# A helical minibinder against bacterial serine acetyltransferase

The starting design is an 82-residue minibinder that lays three helices against serine acetyltransferase, a bacterial enzyme of cysteine biosynthesis.

Target: MLEHYGLGVVIHPNVTIGNNVRIYQHVTVAVRSAIGSPHRIYIGNNVLIGAGAVIVSPENQGLSIGDNVKIGANAVVTKDVPSDTTVVGVPAIPIARTTSI

Starting binder: SPEMQAILDAAYKYVQTMSESDFLFLLNILASRVRRTKENPEDFSEEDVEQRKAYLRAFLDWWRDKYGEDPPGFSEKEALLN

Modelled complex:
Amino acid sequence: MLEHYGLGVVIHPNVTIGNNVRIYQHVTVAVRSAIGSPHRIYIGNNVLIGAGAVIVSPENQGLSIGDNVKIGANAVVTKDVPSDTTVVGVPAIPIARTTSI
Amino acid sequence: SPEMQAILDAAYKYVQTMSESDFLFLLNILASRVRRTKENPEDFSEEDVEQRKAYLRAFLDWWRDKYGEDPPGFSEKEALLN
Repeated sequence: MLEHYGLGVVIHPNVTIGNNVRIYQHVTVAVRSAIGSPHRIYIGNNVLIGAGAVIVSPENQGLSIGDNVKIGANAVVTKDVPSDTTVVGVPAIPIARTTSI
Repeated sequence: SPEMQAILDAAYKYVQTMSESDFLFLLNILASRVRRTKENPEDFSEEDVEQRKAYLRAFLDWWRDKYGEDPPGFSEKEALLN
């Protein structure tokens, strides 16, 4: 399932991961659900998850990461990330066009 | 920095929309992220450690601002910033 992973990676069993997904060290993917809940986190294809990143679903919800997504190091993702998007920060937000340095 | 401030402004806005339960869960994750740097110091740069502490401190302050009281486990979480 995982194409690349490092030390300290923790992934909840209710996570579905596509092909060609790269997961760096100390990444956590956590599904928040009540006992018996069907909620899952879906991670698509060609996704890069930077070191220290956390992906966590909201309570009583699932969460989807699209195809060709890049998640920055130490980012905390708490909402769906559309395909072809790079997100950074806490909470993770898409990188906008740079307006200044 | 302007970039860090923009990130913090977006985070503050986002936190205002979270349920108390979701906010507490995120706080516990942020605390755990700082705790891991203490347990595994060789795995994290000084910059990485300080960034993690900055997020934890900010979110603790925002919880107190939003709810007018300390979050569960405040003393333990605050000690991590030491």

Binder helix 2 crosses the target's strand residues V54 and V56, with polar contacts to the target's R32, H26 and N74. Helices 1 and 3 meet the target loop carrying V90 and P91, while the binder loop after helix 2 reaches the target's H26.

All structures and binding outcomes here are computed, not measured. Each mutant is made from, and compared with, the parent, meaning the best design so far. Swaps are always in the binder.

## Helix 2 and the periphery

With R33E, in helix 2, predicted binding goes down. The arginine lies against the target's V54 and N74 and hydrogen-bonds to the side chain and backbone of that asparagine. The mutant cannot be placed reliably, so its contacts are unknown, but a shorter, acidic side chain plausibly suits this partly nonpolar spot poorly.

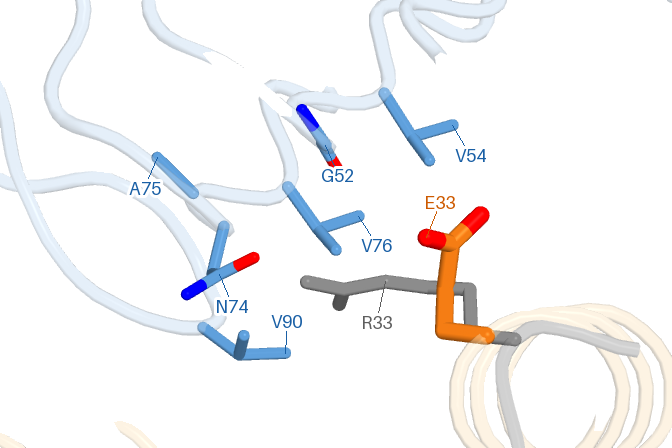
R33E near target V54, N74 and V76, with the old side chain gray, the new one orange and target residues blue. The close-ups each come from a single predicted structure, whose polar contacts are dashed; only those that persist from model to model count as bonds in the text.

The computed verdict on F25Y with Y55F is inconsequential. In helix 2, tyrosine covers the target's R32 and V56 as phenylalanine does. In helix 3, F55 stays against the target's V90 but gives up the hydrogen bond to its backbone. The rings seem to matter more than the hydroxyls, unless the effects cancel.

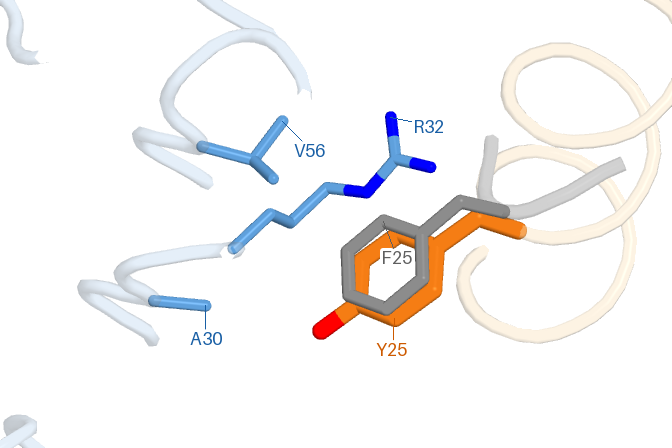
F25Y beside target A30, R32 and V56.

The E3L mutant should bind about as avidly as the parent. Neither glutamate nor leucine makes lasting contact with the target from this early position in helix 1, so the added hydrophobic surface has nothing to cover.

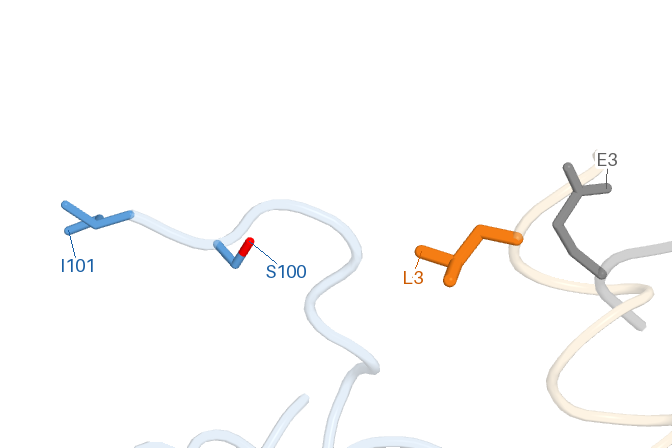
E3L with target S100 and I101.

Given D22H, the target is predicted to find an essentially unchanged partner. The helix 2 aspartate forms a salt bridge with the target's R32 and hydrogen-bonds to the backbone of its E59, but also sits near that glutamate's negative charge. Histidine only grazes the target's T78, while binder Y55 picks up the target's G89. Lost attraction and relieved repulsion may roughly balance.

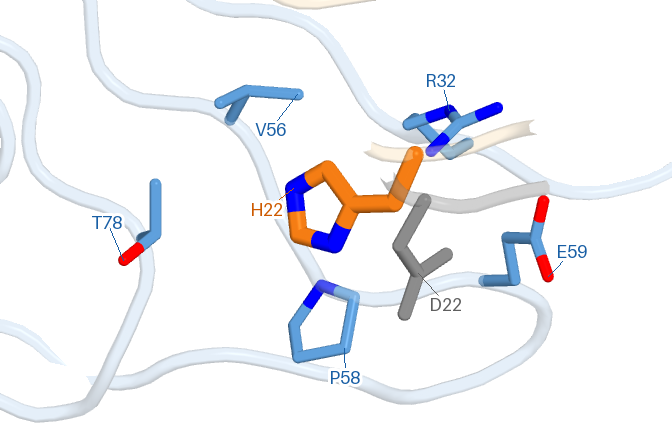
D22H among target R32, P58, E59 and T78.

F44W does essentially nothing to predicted binding. Either ring in this binder loop rests on the target's H26, and the larger indole finds no new partner.

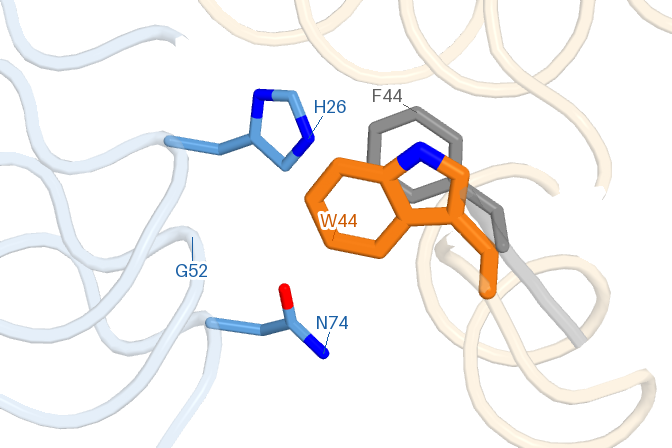
F44W beside target H26, G52 and N74.

## Around the target's V90 and P91

With E3M and I7V, both in helix 1, the binder is expected to hold about as tightly. M3 brushes the target's I95, where glutamate reaches nothing, and shortening residue 7 trades a faint touch on the target's V90 for equally faint ones on its V88 and G89.

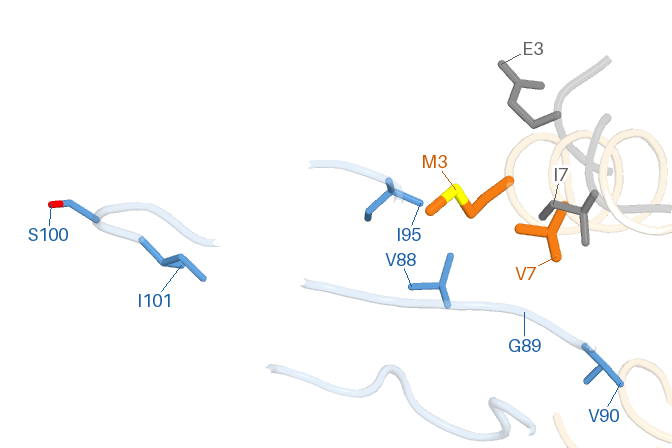
I7V and E3M with target V88, G89, V90 and I95.

Predicted binding stays put with Y14H and D48A. In helix 1, tyrosine hydrogen-bonds to the target's T78 and leans on its K79 and P91, whereas histidine lies against its P91 and I93. In helix 3, alanine drops the aspartate's hydrogen bond to the target's N74. Binder I29 and L30 gain contact with the target's V76 and V90, respectively, perhaps compensating.

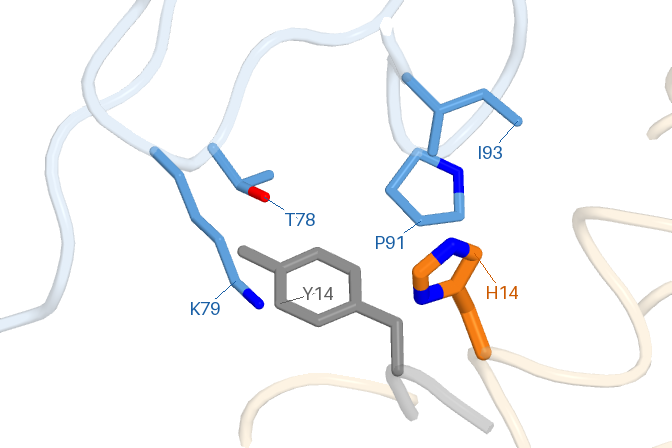
Y14H near target T78, K79, P91 and I93.

A11S comes out neutral in the calculation. The helix 1 alanine just skims the target's V90 and P91, while serine hydrogen-bonds to the V90 backbone. Binder L26 and L30 also settle onto that loop, but binder S21 loses its hydrogen bond to the target's E59, and no net gain emerges.

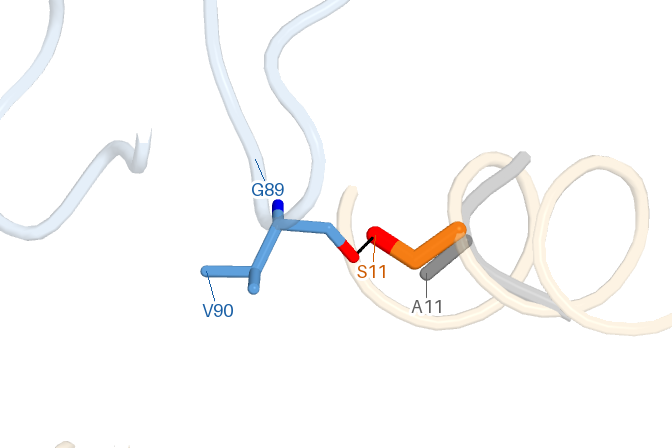
A11S beside target G89 and V90, with the old binder laid onto the new pose.

The F59H mutant should bind far more avidly than the parent. Histidine keeps the helix 3 ring against the target's V90 and adds a hydrogen bond to its backbone, so one compact side chain probably satisfies both the nonpolar and polar parts of that residue. Binder A10, V15 and D22 gain contact with the target's I93, P91 and P58, respectively, although binder D43 loses its hydrogen bond to the target's H26 and F44 slips off it. This mutant becomes the parent.

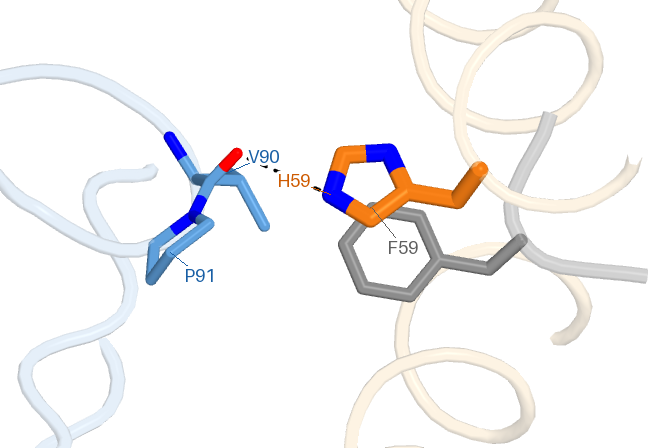
F59H beside target V90 and P91.

With A11N and R33M built in, the target should find a tighter partner. Asparagine reaches further than alanine, nestling against the target's V90 and P91 and hydrogen-bonding to their backbone. Methionine gives up the arginine's hydrogen bonds to the target's G52 and N74 backbone but spreads over its V54, N74 and V76, a good match for a flexible, nonpolar chain. Binder D43 regains the target's H26, while binder Y14 and S21 lose hydrogen bonds. Neither swap can be credited alone, and both are carried forward.

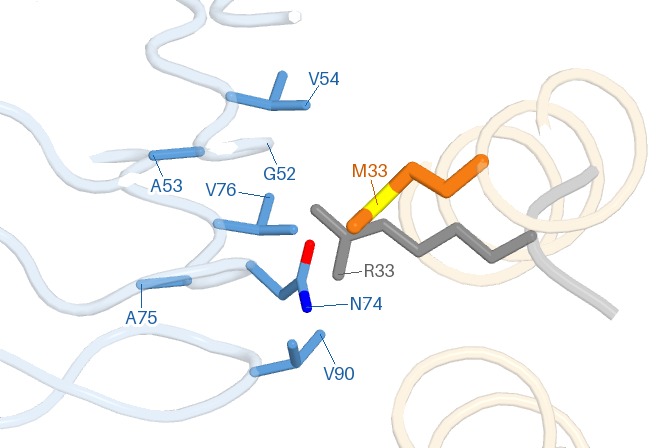
R33M among target G52, V54, N74 and V76.

## From the target's K79 across to H26

Y14F with R36Y reduces predicted binding. Phenylalanine keeps the target's K79 and P91 but loses its I93. In helix 2, R36 lies along the target's H26 and hydrogen-bonds to its T28, while tyrosine both contacts and bonds to H26 instead. Binder D43 loses its hold on the target's L7 and H26, and binder V15 leaves the target's P91. The new ring at 36 may displace D43, though either swap could be responsible.

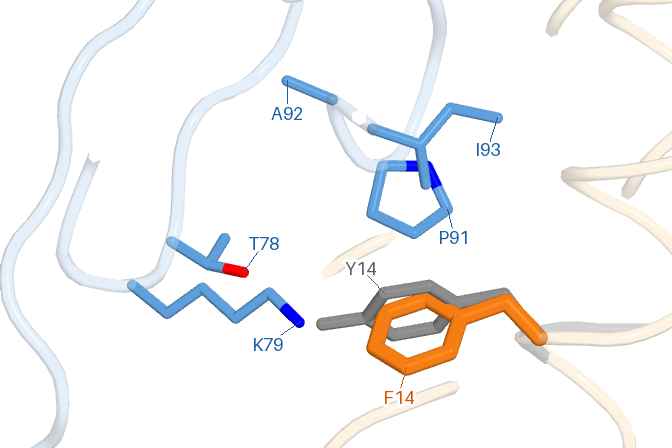
Y14F near target K79, P91 and I93.

With Y14L and D22Q, the binder is expected to hold about as tightly as the parent. Leucine retains only the target's P91, where binder M18 takes over from V15. D22 only brushes the target's R32 in this parent, so little is lost when glutamine makes no lasting contact. An aromatic ring at 14 appears dispensable.

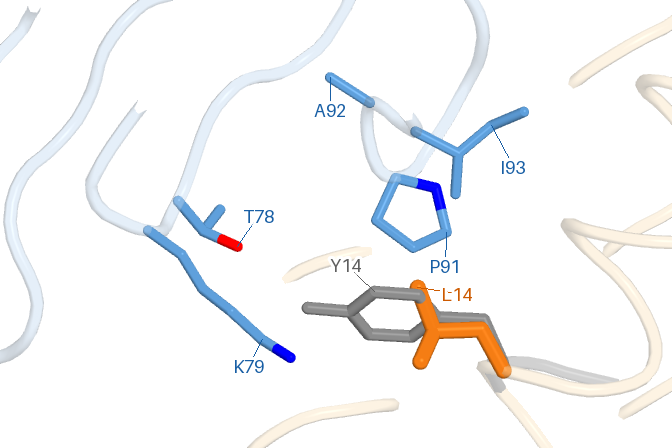
Y14L near target K79, P91 and I93.

Predicted binding falls steeply with M33Q and H59Y. Glutamine hydrogen-bonds to the target's G52 backbone but abandons methionine's contact with its V54, N74 and V76. Tyrosine preserves both of histidine's interactions with the target's V90, while binder Y14 and V15 lose the target's K79 and P91, respectively. Uncovering the valines is the more visible cost, but the larger ring at 59 may contribute.

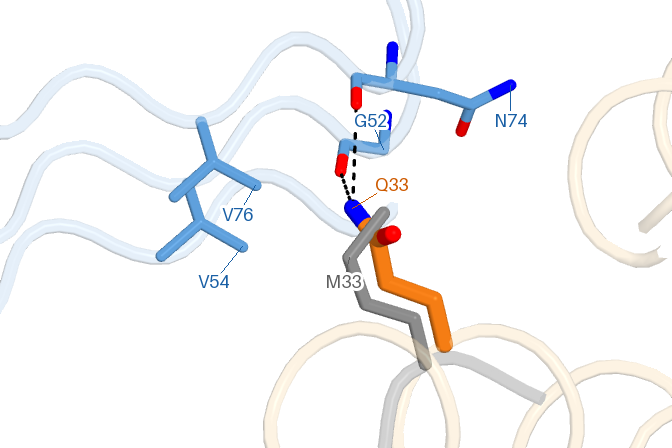
M33Q among target G52, V54, N74 and V76.

The computed verdict on Y14E with D48A is beneficial. Glutamate stays against the target's P91 and turns simple contact with its K79 into a salt bridge. A48 loses the hydrogen bond to the target's N74, while binder R52 gains one to the target's G52 backbone and binder A10 meets the target's I93. Since D48A gave no predicted gain alongside Y14H, the charge pair is the likelier cause, though that comparison involved an earlier parent. Both swaps join the parent.

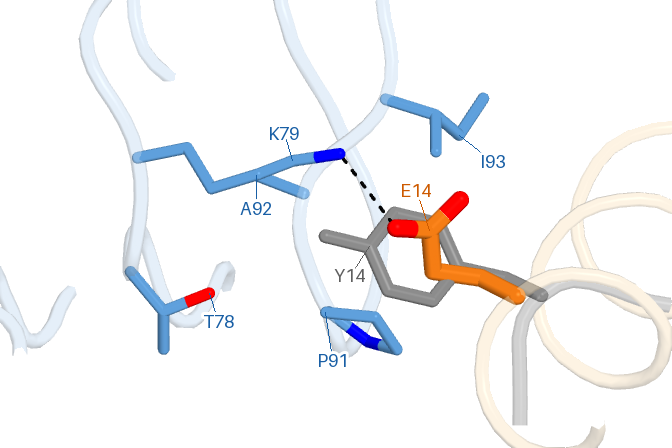
Y14E near target K79, P91 and I93.

The mutant with D22W and F44T should bind far less avidly. Here D22 has its salt bridge to the target's R32, which tryptophan replaces with bulk against the target's R32, P58 and T78. Threonine hardly reaches the target's H26, and binder R52 loses its bond to the target's G52. Histidine and glutamine at 22 were tolerated in earlier parents, so the bulky indole or the missing ring at 44 may matter more than the lost charge.

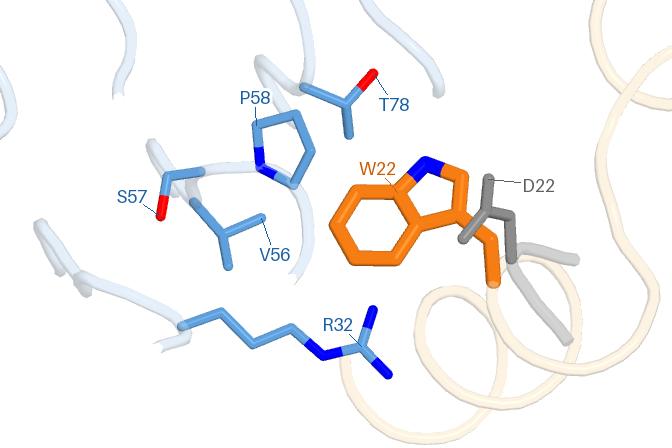
D22W among target R32, V56, P58 and T78.

With E14W and R52Q, the target is predicted to find a much looser partner. Tryptophan covers the target's K79, P91 and I93 but cannot form the salt bridge. In helix 3, glutamine keeps the arginine's contact and hydrogen bond with the target's N74 but misses its G52 backbone. New contacts from binder R36 and N40 to the target's H26 evidently fail to compensate, and the two losses cannot be weighed separately.

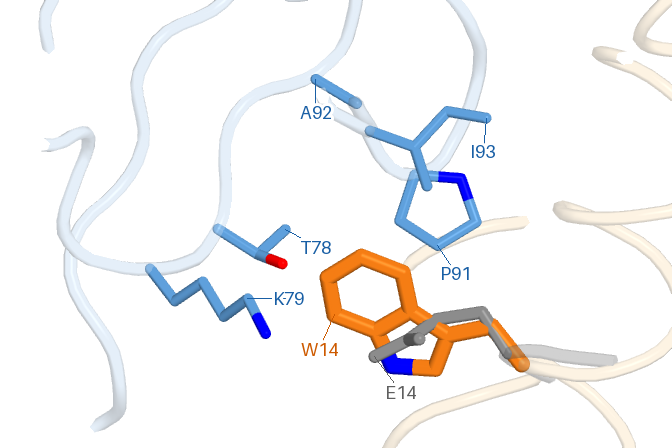
E14W near target K79, P91 and I93.

## Along the face of helix 2

L26Y with L30A reduces predicted binding. Both leucines rest on the target's V90, and L26 also meets its V76 and P91. Tyrosine keeps the latter pair and hydrogen-bonds to the target's T78, but neither new residue holds V90. The salt bridges from binder E14 and D22 disappear, as does binder M33's contact with the target's V76, suggesting that the leucines help seat the whole interface.

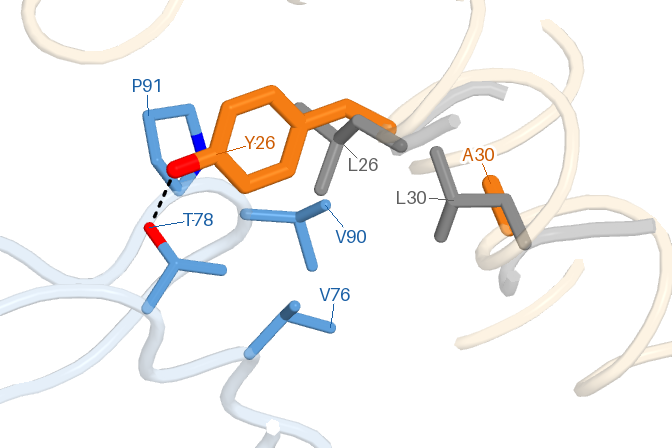
L26Y and L30A with target V76, T78, V90 and P91.

With R36N, the binder is expected to hold about as tightly. Asparagine exchanges the arginine's contact with the target's H26 and hydrogen bond to its T28 for a hydrogen bond to H26. This edge apparently needs neither the long chain nor the charge, and the parent stands.

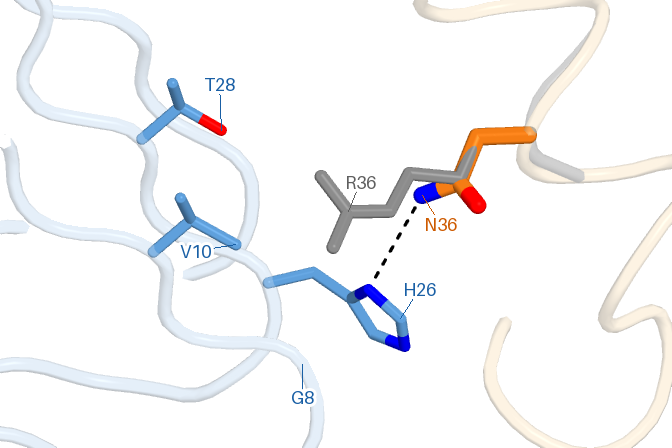
R36N beside target H26 and T28.

## What this surface asks of a binder

The best design carries A11N, Y14E, R33M, D48A and F59H. It has a confidently modelled interface and is predicted to bind far better than the start.

Best design: SPEMQAILDANYKEVQTMSESDFLFLLNILASMVRRTKENPEDFSEEAVEQRKAYLRAHLDWWRDKYGEDPPGFSEKEALLN

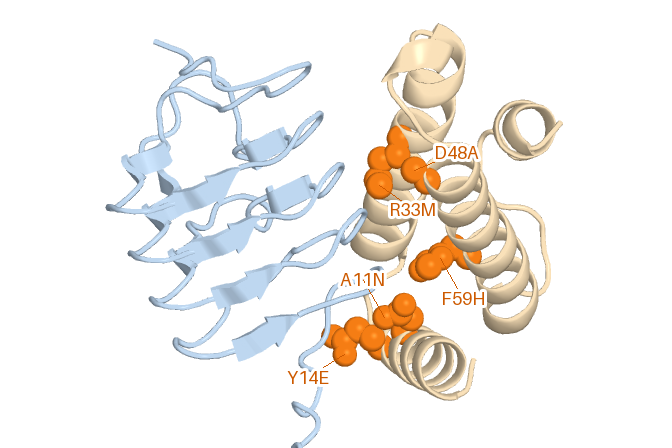
The whole final complex, with the target pale blue, the binder pale orange and the side chains that differ from the start as orange spheres.

The predictions favor a nonpolar face on helix 2, with binder L26, I29, L30 and M33 covering the target's V54, V76, V90 and P91, and F25 over its R32 and V56. They also favor compact polar side chains that both touch the target's V90–P91 loop and bond to its backbone. Histidine at binder position 59 is the clearest case, supported by asparagine at 11. A hydrogen bond alone, as from serine at 11, brings no predicted gain.

Around that core, the models favor binder E14 opposite the target's K79, R52 reaching its G52 and N74, and a ring at 44 against its H26, although these preferences rest on paired swaps. Binder positions 3 and 7 look permissive, and 36 accepts asparagine.

The predictions argue against glutamate at binder position 33 and, less cleanly, glutamine there or at 52. Larger rings at 22, 26, 36 or 59, tryptophan at 14, and trimming L30 or F44 also warrant caution, since each appears only in a double mutant predicted to bind more weakly.